# Reading an antibody interface with DNA polymerase III subunit chi

The target is the chi subunit of DNA polymerase III from Gammaproteobacteria, part of the bacterial replication machinery. Its site combines a helix face, a short strand and neighboring loops, where an antibody Fv is modelled to bind.

Target sequence: MNQGCFYLLPDHAGPDAPEQLACRLATDAYRQGLGVFIHTRDQAQAEALDELLWQQSPDSFVAHNLQGEGPRQGAPVVIGWQAPHQGRPLLINLAPQAPAFARRFNRLLDFVPPDEAGKQLARERFKAYRQAGVELTTAPAPSQTEDA

Starting design: VH: EVQLQESGPSLVKPSQTLSLTCSVTGDSVTSTRWSWIRKFPGNKLEYMGYINLSGKAYYHPSLKSRISITRDTSKNQHYLQLSSVTTEDTATYYCANFHLTYWGEGTLVTVSA VL: DIVLTQSPATLSVTPGDSVSLSCRASQSIGGGLHWYQQKSHESPRLLIKYANELESGIPSRFSGSGSGTDFTLSINSVETEDFGMYFCQQQFKPLSTFGGGTKLEIK

A model of the two together, with the target as the first chain:
């Protein structure tokens, strides 16, 4: 069953809050043994996420690579801006438009930024996922200062 | 299939700049990240640095003042330059991808007066 | 820098023996440890990724274990083709480091 969740970012969220939350969500999924594809709008965003995951502590180690890199079957977490060849259970979307391949994932996570332009794009993604048959919910984004 | 081949001089004099070329086939030099590694006599490996997708390079701190890694997208090549070499830079030099799953054949460079 | 210390430096064995090679990191690196084999006149070859995952195409007699600071590469029933150098490599940080290597040689 295809399920998705939109995380509602608070009005005070910084411009990189979606990327930071995506890294936390990917870390949580990795710890549960779930494969993740993080879909980015472009190469620059993918490199930024790659760098954020490299900066983590040993307790938060996440095996990851950029799409097309790494060992033959890739890492459990893959970051890319193009359609993936291999399926994974979880999609985390950071691109402005809904990826055409979203239905290939059991679950997807997406974000609603606090600005009006970003909210409009999120509404269009929500509509596109619904038209593709994804069962959607919304939730408030967890605070960046909350641990455990 | 990705193939990597190093080329350059086999002998360099002290104080000169060592310049090596890595030719990439089977992939674009801009589609992934690339590394340089060297192996000293006595089988000690040293990771020298890498060049990112955007063309920015990152270097091991001990080499930072002497090393440059660059690329030429039109030739599908990336390059290593190491300035002010000494006999302690004598090594087999390898290019590889960032994750070190593909390696070139290596090229021995001897630094000798 | 993250220092990787491999032991022993040399291991002399007869084909058919089972062996273990050690790699110790100077700080915890989680599971960000990989193992490579290098035979004479060849480039290094990836054997084990992320401490314990066998790379595709590598014989099942190779296995890896450990996390944090202590890692082991095991070879069950060494074959003549296995003699050569073995290196551990960390990529817990993007700028990698290697261990000093273990030479596996015929007794």
């Amino acid at each position: 069953m295809n399920q998705g969740c939109f995380y509602l970012l608070p009005d005070h969220a910084g411009p990189d809050a979606p990327e930071q939350l995506a890294c936390r969500l990917a870390t949580d999924a990795y710890r549960q043994g779930l494969g993740v594809f993080i879909h980015t709008r472009d190469q620059a965003q993918a490199e930024a996420l790659d760098e954020l995951l490299w900066q983590q502590s040993p307790d938060s180690f996440v095996a990851h690579n950029l799409q097309g890199e790494g060992p033959r079957q890739g890492a459990p977490v893959v970051i890319g801006w193009q359609a993936p060849h291999q399926g994974r259970p979880l999609l985390i979307n950071l691109a402005p438009q809904a990826p055409a391949f979203a239905r290939r994932f059991n679950r997807l996570l997406d974000f609603v930024p606090p600005d009006e332009a970003g909210k409009q794009l999120a509404r269009e993604r929500f509509k596109a996922y619904r038209q593709a048959g994804v069962e959607l919910t919304t939730a408030p984004a967890p605070s960046q200062t909350e641990d455990a | 299939e990705v193939q990597l081949q190093e080329s350059g001089p086999s002998l360099v004099k002290p104080s000169q700049t060592l310049s090596l070329t890595c030719s990439v086939t089977g992939d674009s030099v801009t589609s992934t990240r690339w590394s340089w590694i060297r192996k000293f006599p006595g089988n000690k490996l040293e990771y020298m640095g890498y060049i990112n997708l955007s063309g920015k390079a990152y270097y091991h701190p001990s080499l930072k003042s002497r090393i440059s890694i660059t690329r030429d997208t039109s030739k599908n090549q990336h390059y290593l330059q190491l300035s002010s070499v000494t006999t302690e830079d004598t090594a087999t030099y390898y290019c590889a991808n960032f994750h070190l799953t593909y390696w070139g054949e290596g090229t021995l460079v001897t630094v000798s007066a | 820098d993250i220092v990787l210390t491999q032991s022993p430096a040399t291991l002399s064995v007869t084909p058919g023996d089972s062996v273990s090679l050690s790699c110790r990191a100077s700080q915890s690196i989680g599971g960000g440890l990989h193992w490579y084999q290098q035979k004479s006149h060849e480039s290094p070859r990836l054997l084990i990724k992320y401490a314990n995952e066998l790379e595709s195409g590598i014989p099942s007699r190779f296995s890896g274990s450990g996390s944090g600071t202590d890692f082991t590469l095991s070879i069950n029933s060494v074959e003549t083709e296995d003699f050569g150098m073995y290196f551990c490599q960390q990529q817990f940080k993007p700028l990698s480091t290697f261990g000093g290597g273990t030479k596996l040689e015929i007794k």

Residues are numbered sequentially along each chain, without an antibody numbering scheme. All structures, and all verdicts on whether binding improves, worsens or holds, come from computation rather than measurement. Each candidate is compared with the parent, the best design so far.

## 1. Heavy-chain L53K

Problem: Heavy-chain L53 in CDR-H2 rests against target Q43, E47, L66 and W81, and its backbone hydrogen-bonds to E47. What does lysine do here?

Solution: Predicted affinity falls sharply, and the parent stays. No reliable binding pose emerges. Despite the nearby acid, this spot probably needs leucine's nonpolar bulk.

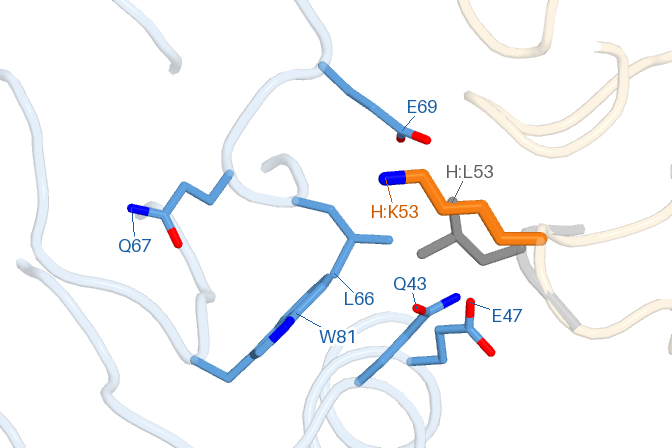
Heavy-chain L53K, with the old side chain gray, the new one orange, and target residues including Q43, E47, L66 and W81 blue. Only one of the repeated predictions is pictured each time, with dashes for its possible hydrogen bonds; only those that persist from model to model count as bonds in the text.

## 2. Heavy-chain H99G

Problem: Heavy-chain H99 in CDR-H3 lies against target N65, E69 and G70 and hydrogen-bonds to E69. How does glycine compare?

Solution: The candidate is far inferior by the score and is dropped. It cannot be placed confidently on the target. Glycine removes the ring's packing and hydrogen bond, and may also loosen CDR-H3.

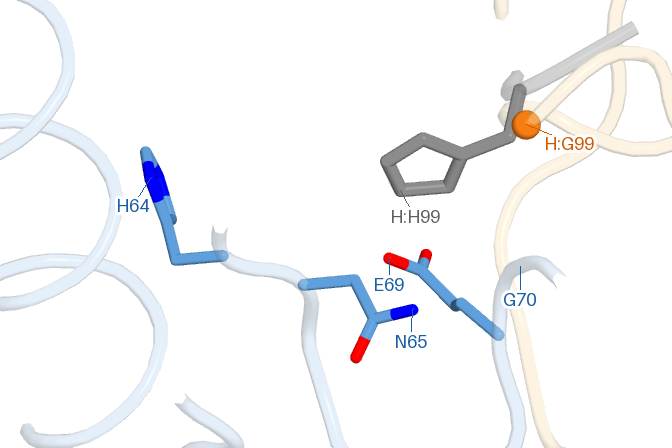
Heavy-chain H99G beside target N65, E69 and G70.

## 3. Heavy-chain T32I

Problem: Heavy-chain T32 in CDR-H1 touches target E69 and hydrogen-bonds to it. What follows from substituting isoleucine?

Solution: Predicted affinity rises, and this candidate becomes the parent. I32 makes no steady target contact in this model, but neighboring heavy-chain R33 gains packing against E69. The threonine hydrogen bond appears dispensable, and the benefit may be indirect.

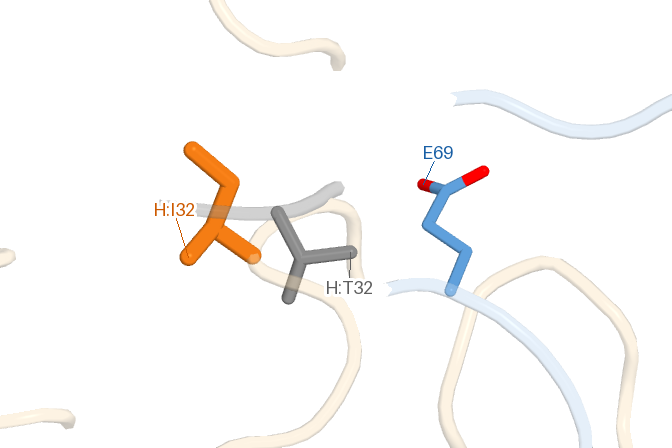
Heavy-chain T32I near target E69.

## 4. Light-chain Y50W

Problem: Light-chain Y50 in CDR-L2 contacts target F61 and A63. How does tryptophan fare?

Solution: Predicted affinity increases, so the substitution is carried forward. W50 keeps both contacts and also reaches target P71, A75 and P76, suggesting that the larger ring covers this nonpolar patch better. Heavy-chain T101 gains contact with target G70 and P71, including a hydrogen bond to the G70 backbone, while heavy-chain R33 loses its packing on E69.

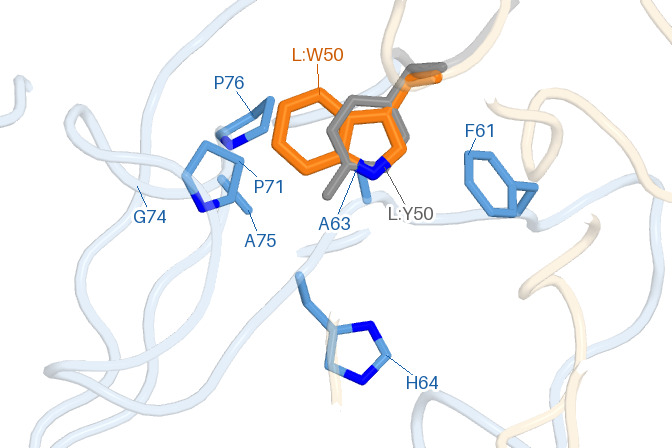
Light-chain Y50W among target F61, A63, P71, A75 and P76.

## 5. Heavy-chain F98D

Problem: Heavy-chain F98 in CDR-H3 sits against target W54. What is the effect of aspartate?

Solution: The parent stands, as predicted affinity decreases steeply. The candidate has no dependable pose. Aspartate likely fails to replace the aromatic packing, and it brings negative charge to an already acidic site.

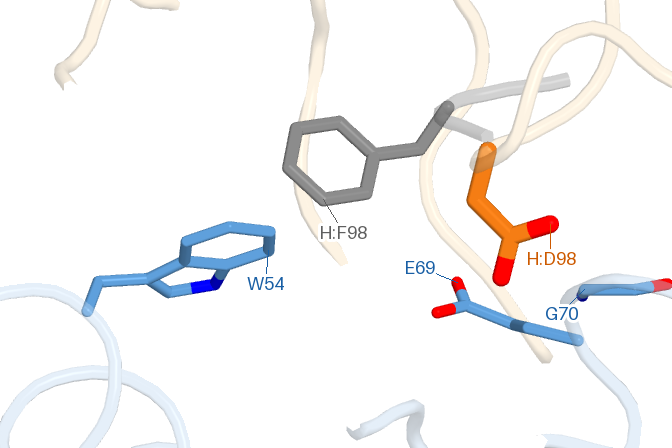
Heavy-chain F98D, laid onto the parent's pose, with target W54, E69 and G70.

## 6. Heavy-chain S31R

Problem: Heavy-chain S31 in CDR-H1 has no consistent contact with the target. What happens with arginine?

Solution: Superior by the score, this candidate is the new parent. R31 lies against target G68 and hydrogen-bonds to its backbone. The long side chain apparently spans a gap that serine cannot.

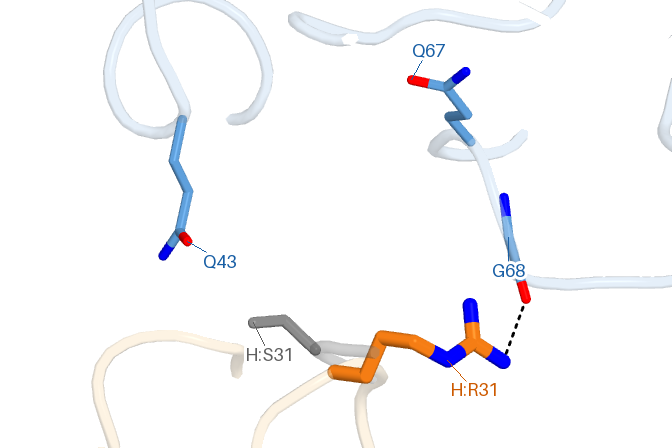
Heavy-chain S31R near target Q43, Q67 and G68.

## 7. Light-chain P94L

Problem: Light-chain P94 in CDR-L3 touches target W54. How does leucine perform?

Solution: Predicted affinity falls, and proline stays. L94 still touches W54, and heavy-chain N52 and the L53 backbone gain hydrogen bonds to target E47. The contacts do not explain the decline; proline may help hold the loop's shape.

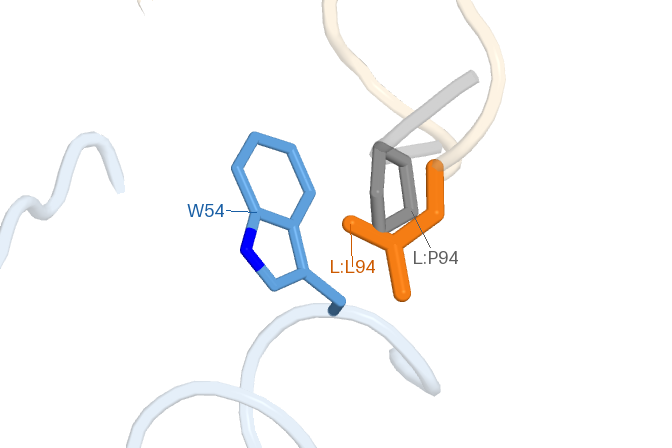
Light-chain P94L beside target W54.

## 8. Light-chain S28Y

Problem: Light-chain S28 in CDR-L1 meets target P58. What does tyrosine change?

Solution: Predicted affinity is about the same, and the parent is retained. Y28 contacts target D59 and S60 instead, while light-chain F92 loses touch with target S57. The gains and losses seem to cancel.

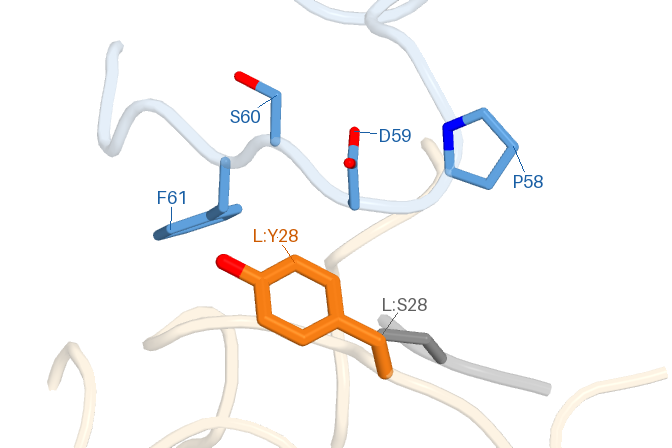
Light-chain S28Y near target P58, D59 and S60.

## 9. Light-chain F92M

Problem: Light-chain F92 in CDR-L3 covers target S57, P58 and F61. What is the result with methionine?

Solution: This candidate is inferior by the score and is set aside. M92 keeps only P58, and light-chain Q91 loses contact with target W54. A flat, rigid ring probably fills this surface better than a flexible chain.

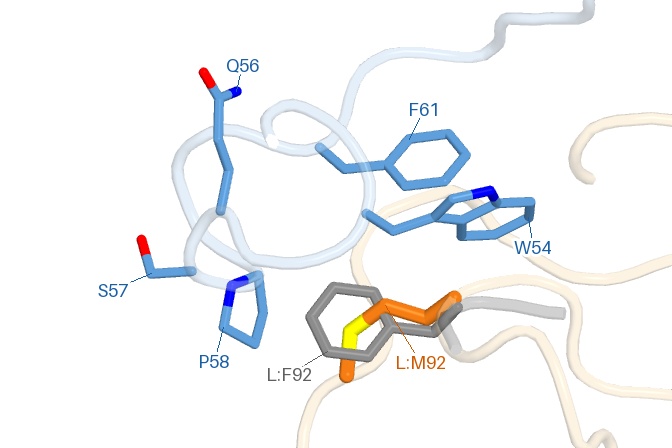
Light-chain F92M with target W54, S57, P58 and F61.

## 10. Heavy-chain I32F

Problem: In the current parent, heavy-chain I32 touches target E69. How does phenylalanine compare?

Solution: Isoleucine stays, because predicted affinity decreases. F32 still touches E69, but heavy-chain R31 loses its hydrogen bond to the target G68 backbone. Isoleucine outperforms both threonine and phenylalanine, suggesting a preference for a nonpolar side chain of moderate size.

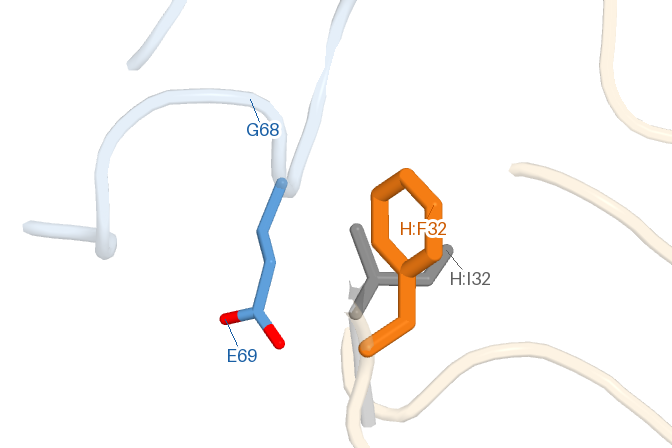
Heavy-chain I32F beside target G68 and E69.

## 11. Light-chain W50Y

Problem: Light-chain W50 spans target F61, A63, P71, A75 and P76. What does returning to tyrosine do, now that heavy-chain R31 is present?

Solution: Predicted affinity falls, so tryptophan remains. Y50 loses P71 and P76, although the heavy-chain L53 backbone gains a hydrogen bond to target E47. The comparison again points to the value of the broader ring.

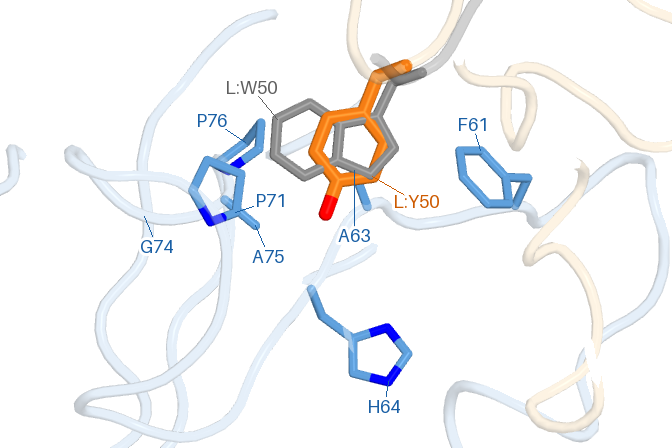
Light-chain W50Y among target F61, A63, P71, A75 and P76.

## 12. Heavy-chain R33S

Problem: Heavy-chain R33 in CDR-H1 forms salt bridges with target D50 and E69, rests on L66 and E69, and makes a backbone hydrogen bond to E69. What happens with serine?

Solution: By the score the candidate is far inferior, and the parent is unchanged. No convincing pose is found. Serine has neither the charge nor the reach to link the two acids, a link that likely anchors the interface.

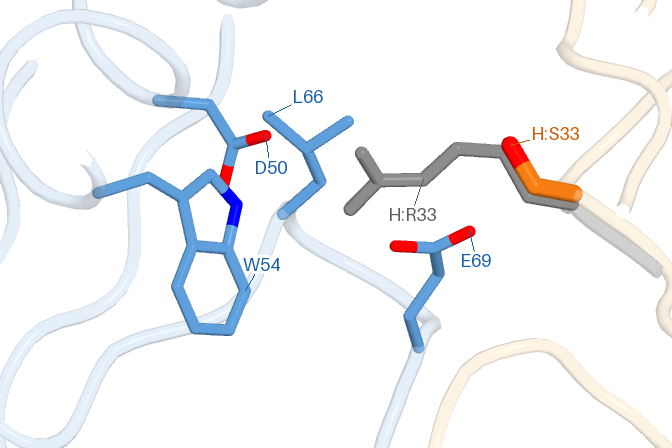
Heavy-chain R33S, laid onto the parent's pose, with target D50, L66 and E69.

## 13. Light-chain Q91S

Problem: Light-chain Q91 in CDR-L3 lies against target W54. How does serine fare?

Solution: Predicted affinity falls a long way, and glutamine is kept. S91 only grazes W54, and light-chain S28, W50 and F92 lose contact with target P58, P71 and S57, respectively. Glutamine's length may help seat the whole light chain.

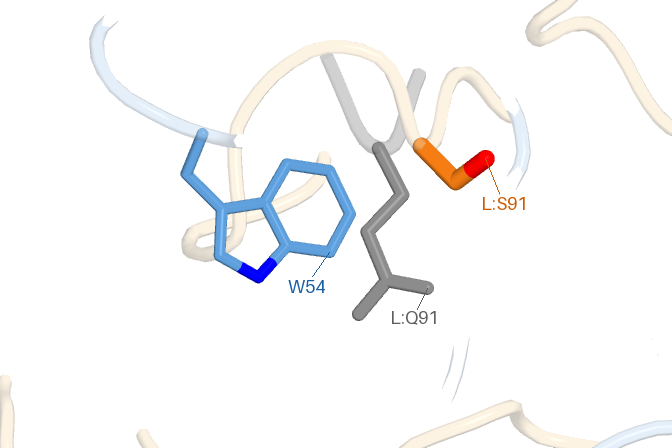
Light-chain Q91S beside target W54.

## 14. Light-chain I29Y

Problem: Light-chain I29 in CDR-L1 just brushes target P58 and F61. What does tyrosine do here?

Solution: Predicted affinity decreases greatly, and the substitution is discarded. Y29 packs against both residues and the heavy-chain L53 backbone gains a hydrogen bond to target E47, while light-chain S28 loses target P58. These contacts do not account for so large a decline; the ring may distort CDR-L1.

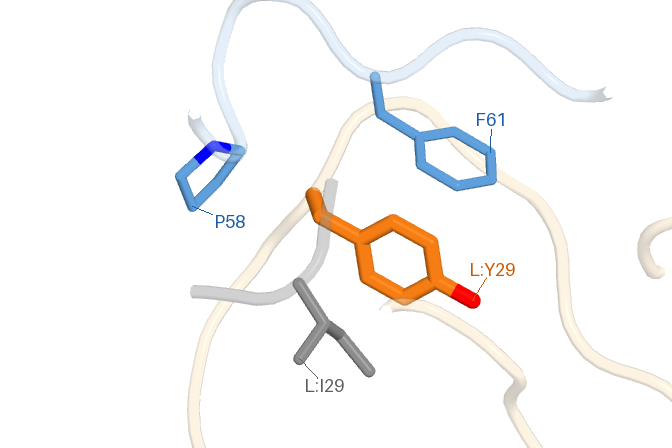
Light-chain I29Y near target P58 and F61.

## The best design

The best design carries heavy-chain S31R and T32I and light-chain Y50W. It is far superior to the start by the score, and its predicted interface is moderately confident.

Final design: VH: EVQLQESGPSLVKPSQTLSLTCSVTGDSVTRIRWSWIRKFPGNKLEYMGYINLSGKAYYHPSLKSRISITRDTSKNQHYLQLSSVTTEDTATYYCANFHLTYWGEGTLVTVSA VL: DIVLTQSPATLSVTPGDSVSLSCRASQSIGGGLHWYQQKSHESPRLLIKWANELESGIPSRFSGSGSGTDFTLSINSVETEDFGMYFCQQQFKPLSTFGGGTKLEIK

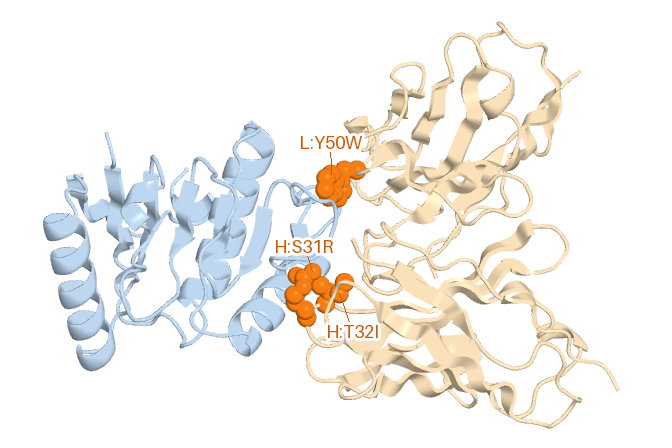
The whole final complex, with the target pale blue, the binder pale orange and the side chains that differ from the start as orange spheres.

## What this target wants from a binder

On the heavy chain, the predictions favor arginine at 33 between target D50 and E69, histidine at 99 against target N65, E69 and G70, and arginine at 31 reaching the target G68 backbone. Positions 32 and 53 suit medium-sized nonpolar side chains, isoleucine and leucine respectively.

Around target W54, they favor aromatic heavy-chain F98, the length of light-chain Q91 and the rigidity of light-chain P94. The nonpolar surface around target F61 suits broad rings: light-chain F92 toward P58, and light-chain W50 toward P71 and P76.

The predictions disfavor lysine at heavy-chain 53, aspartate at heavy-chain 98, and small replacements for heavy-chain R33, heavy-chain H99 or light-chain Q91. Aromatic bulk is tolerated at light-chain 28 but appears costly at heavy-chain 32 and especially light-chain 29, even when it touches the target.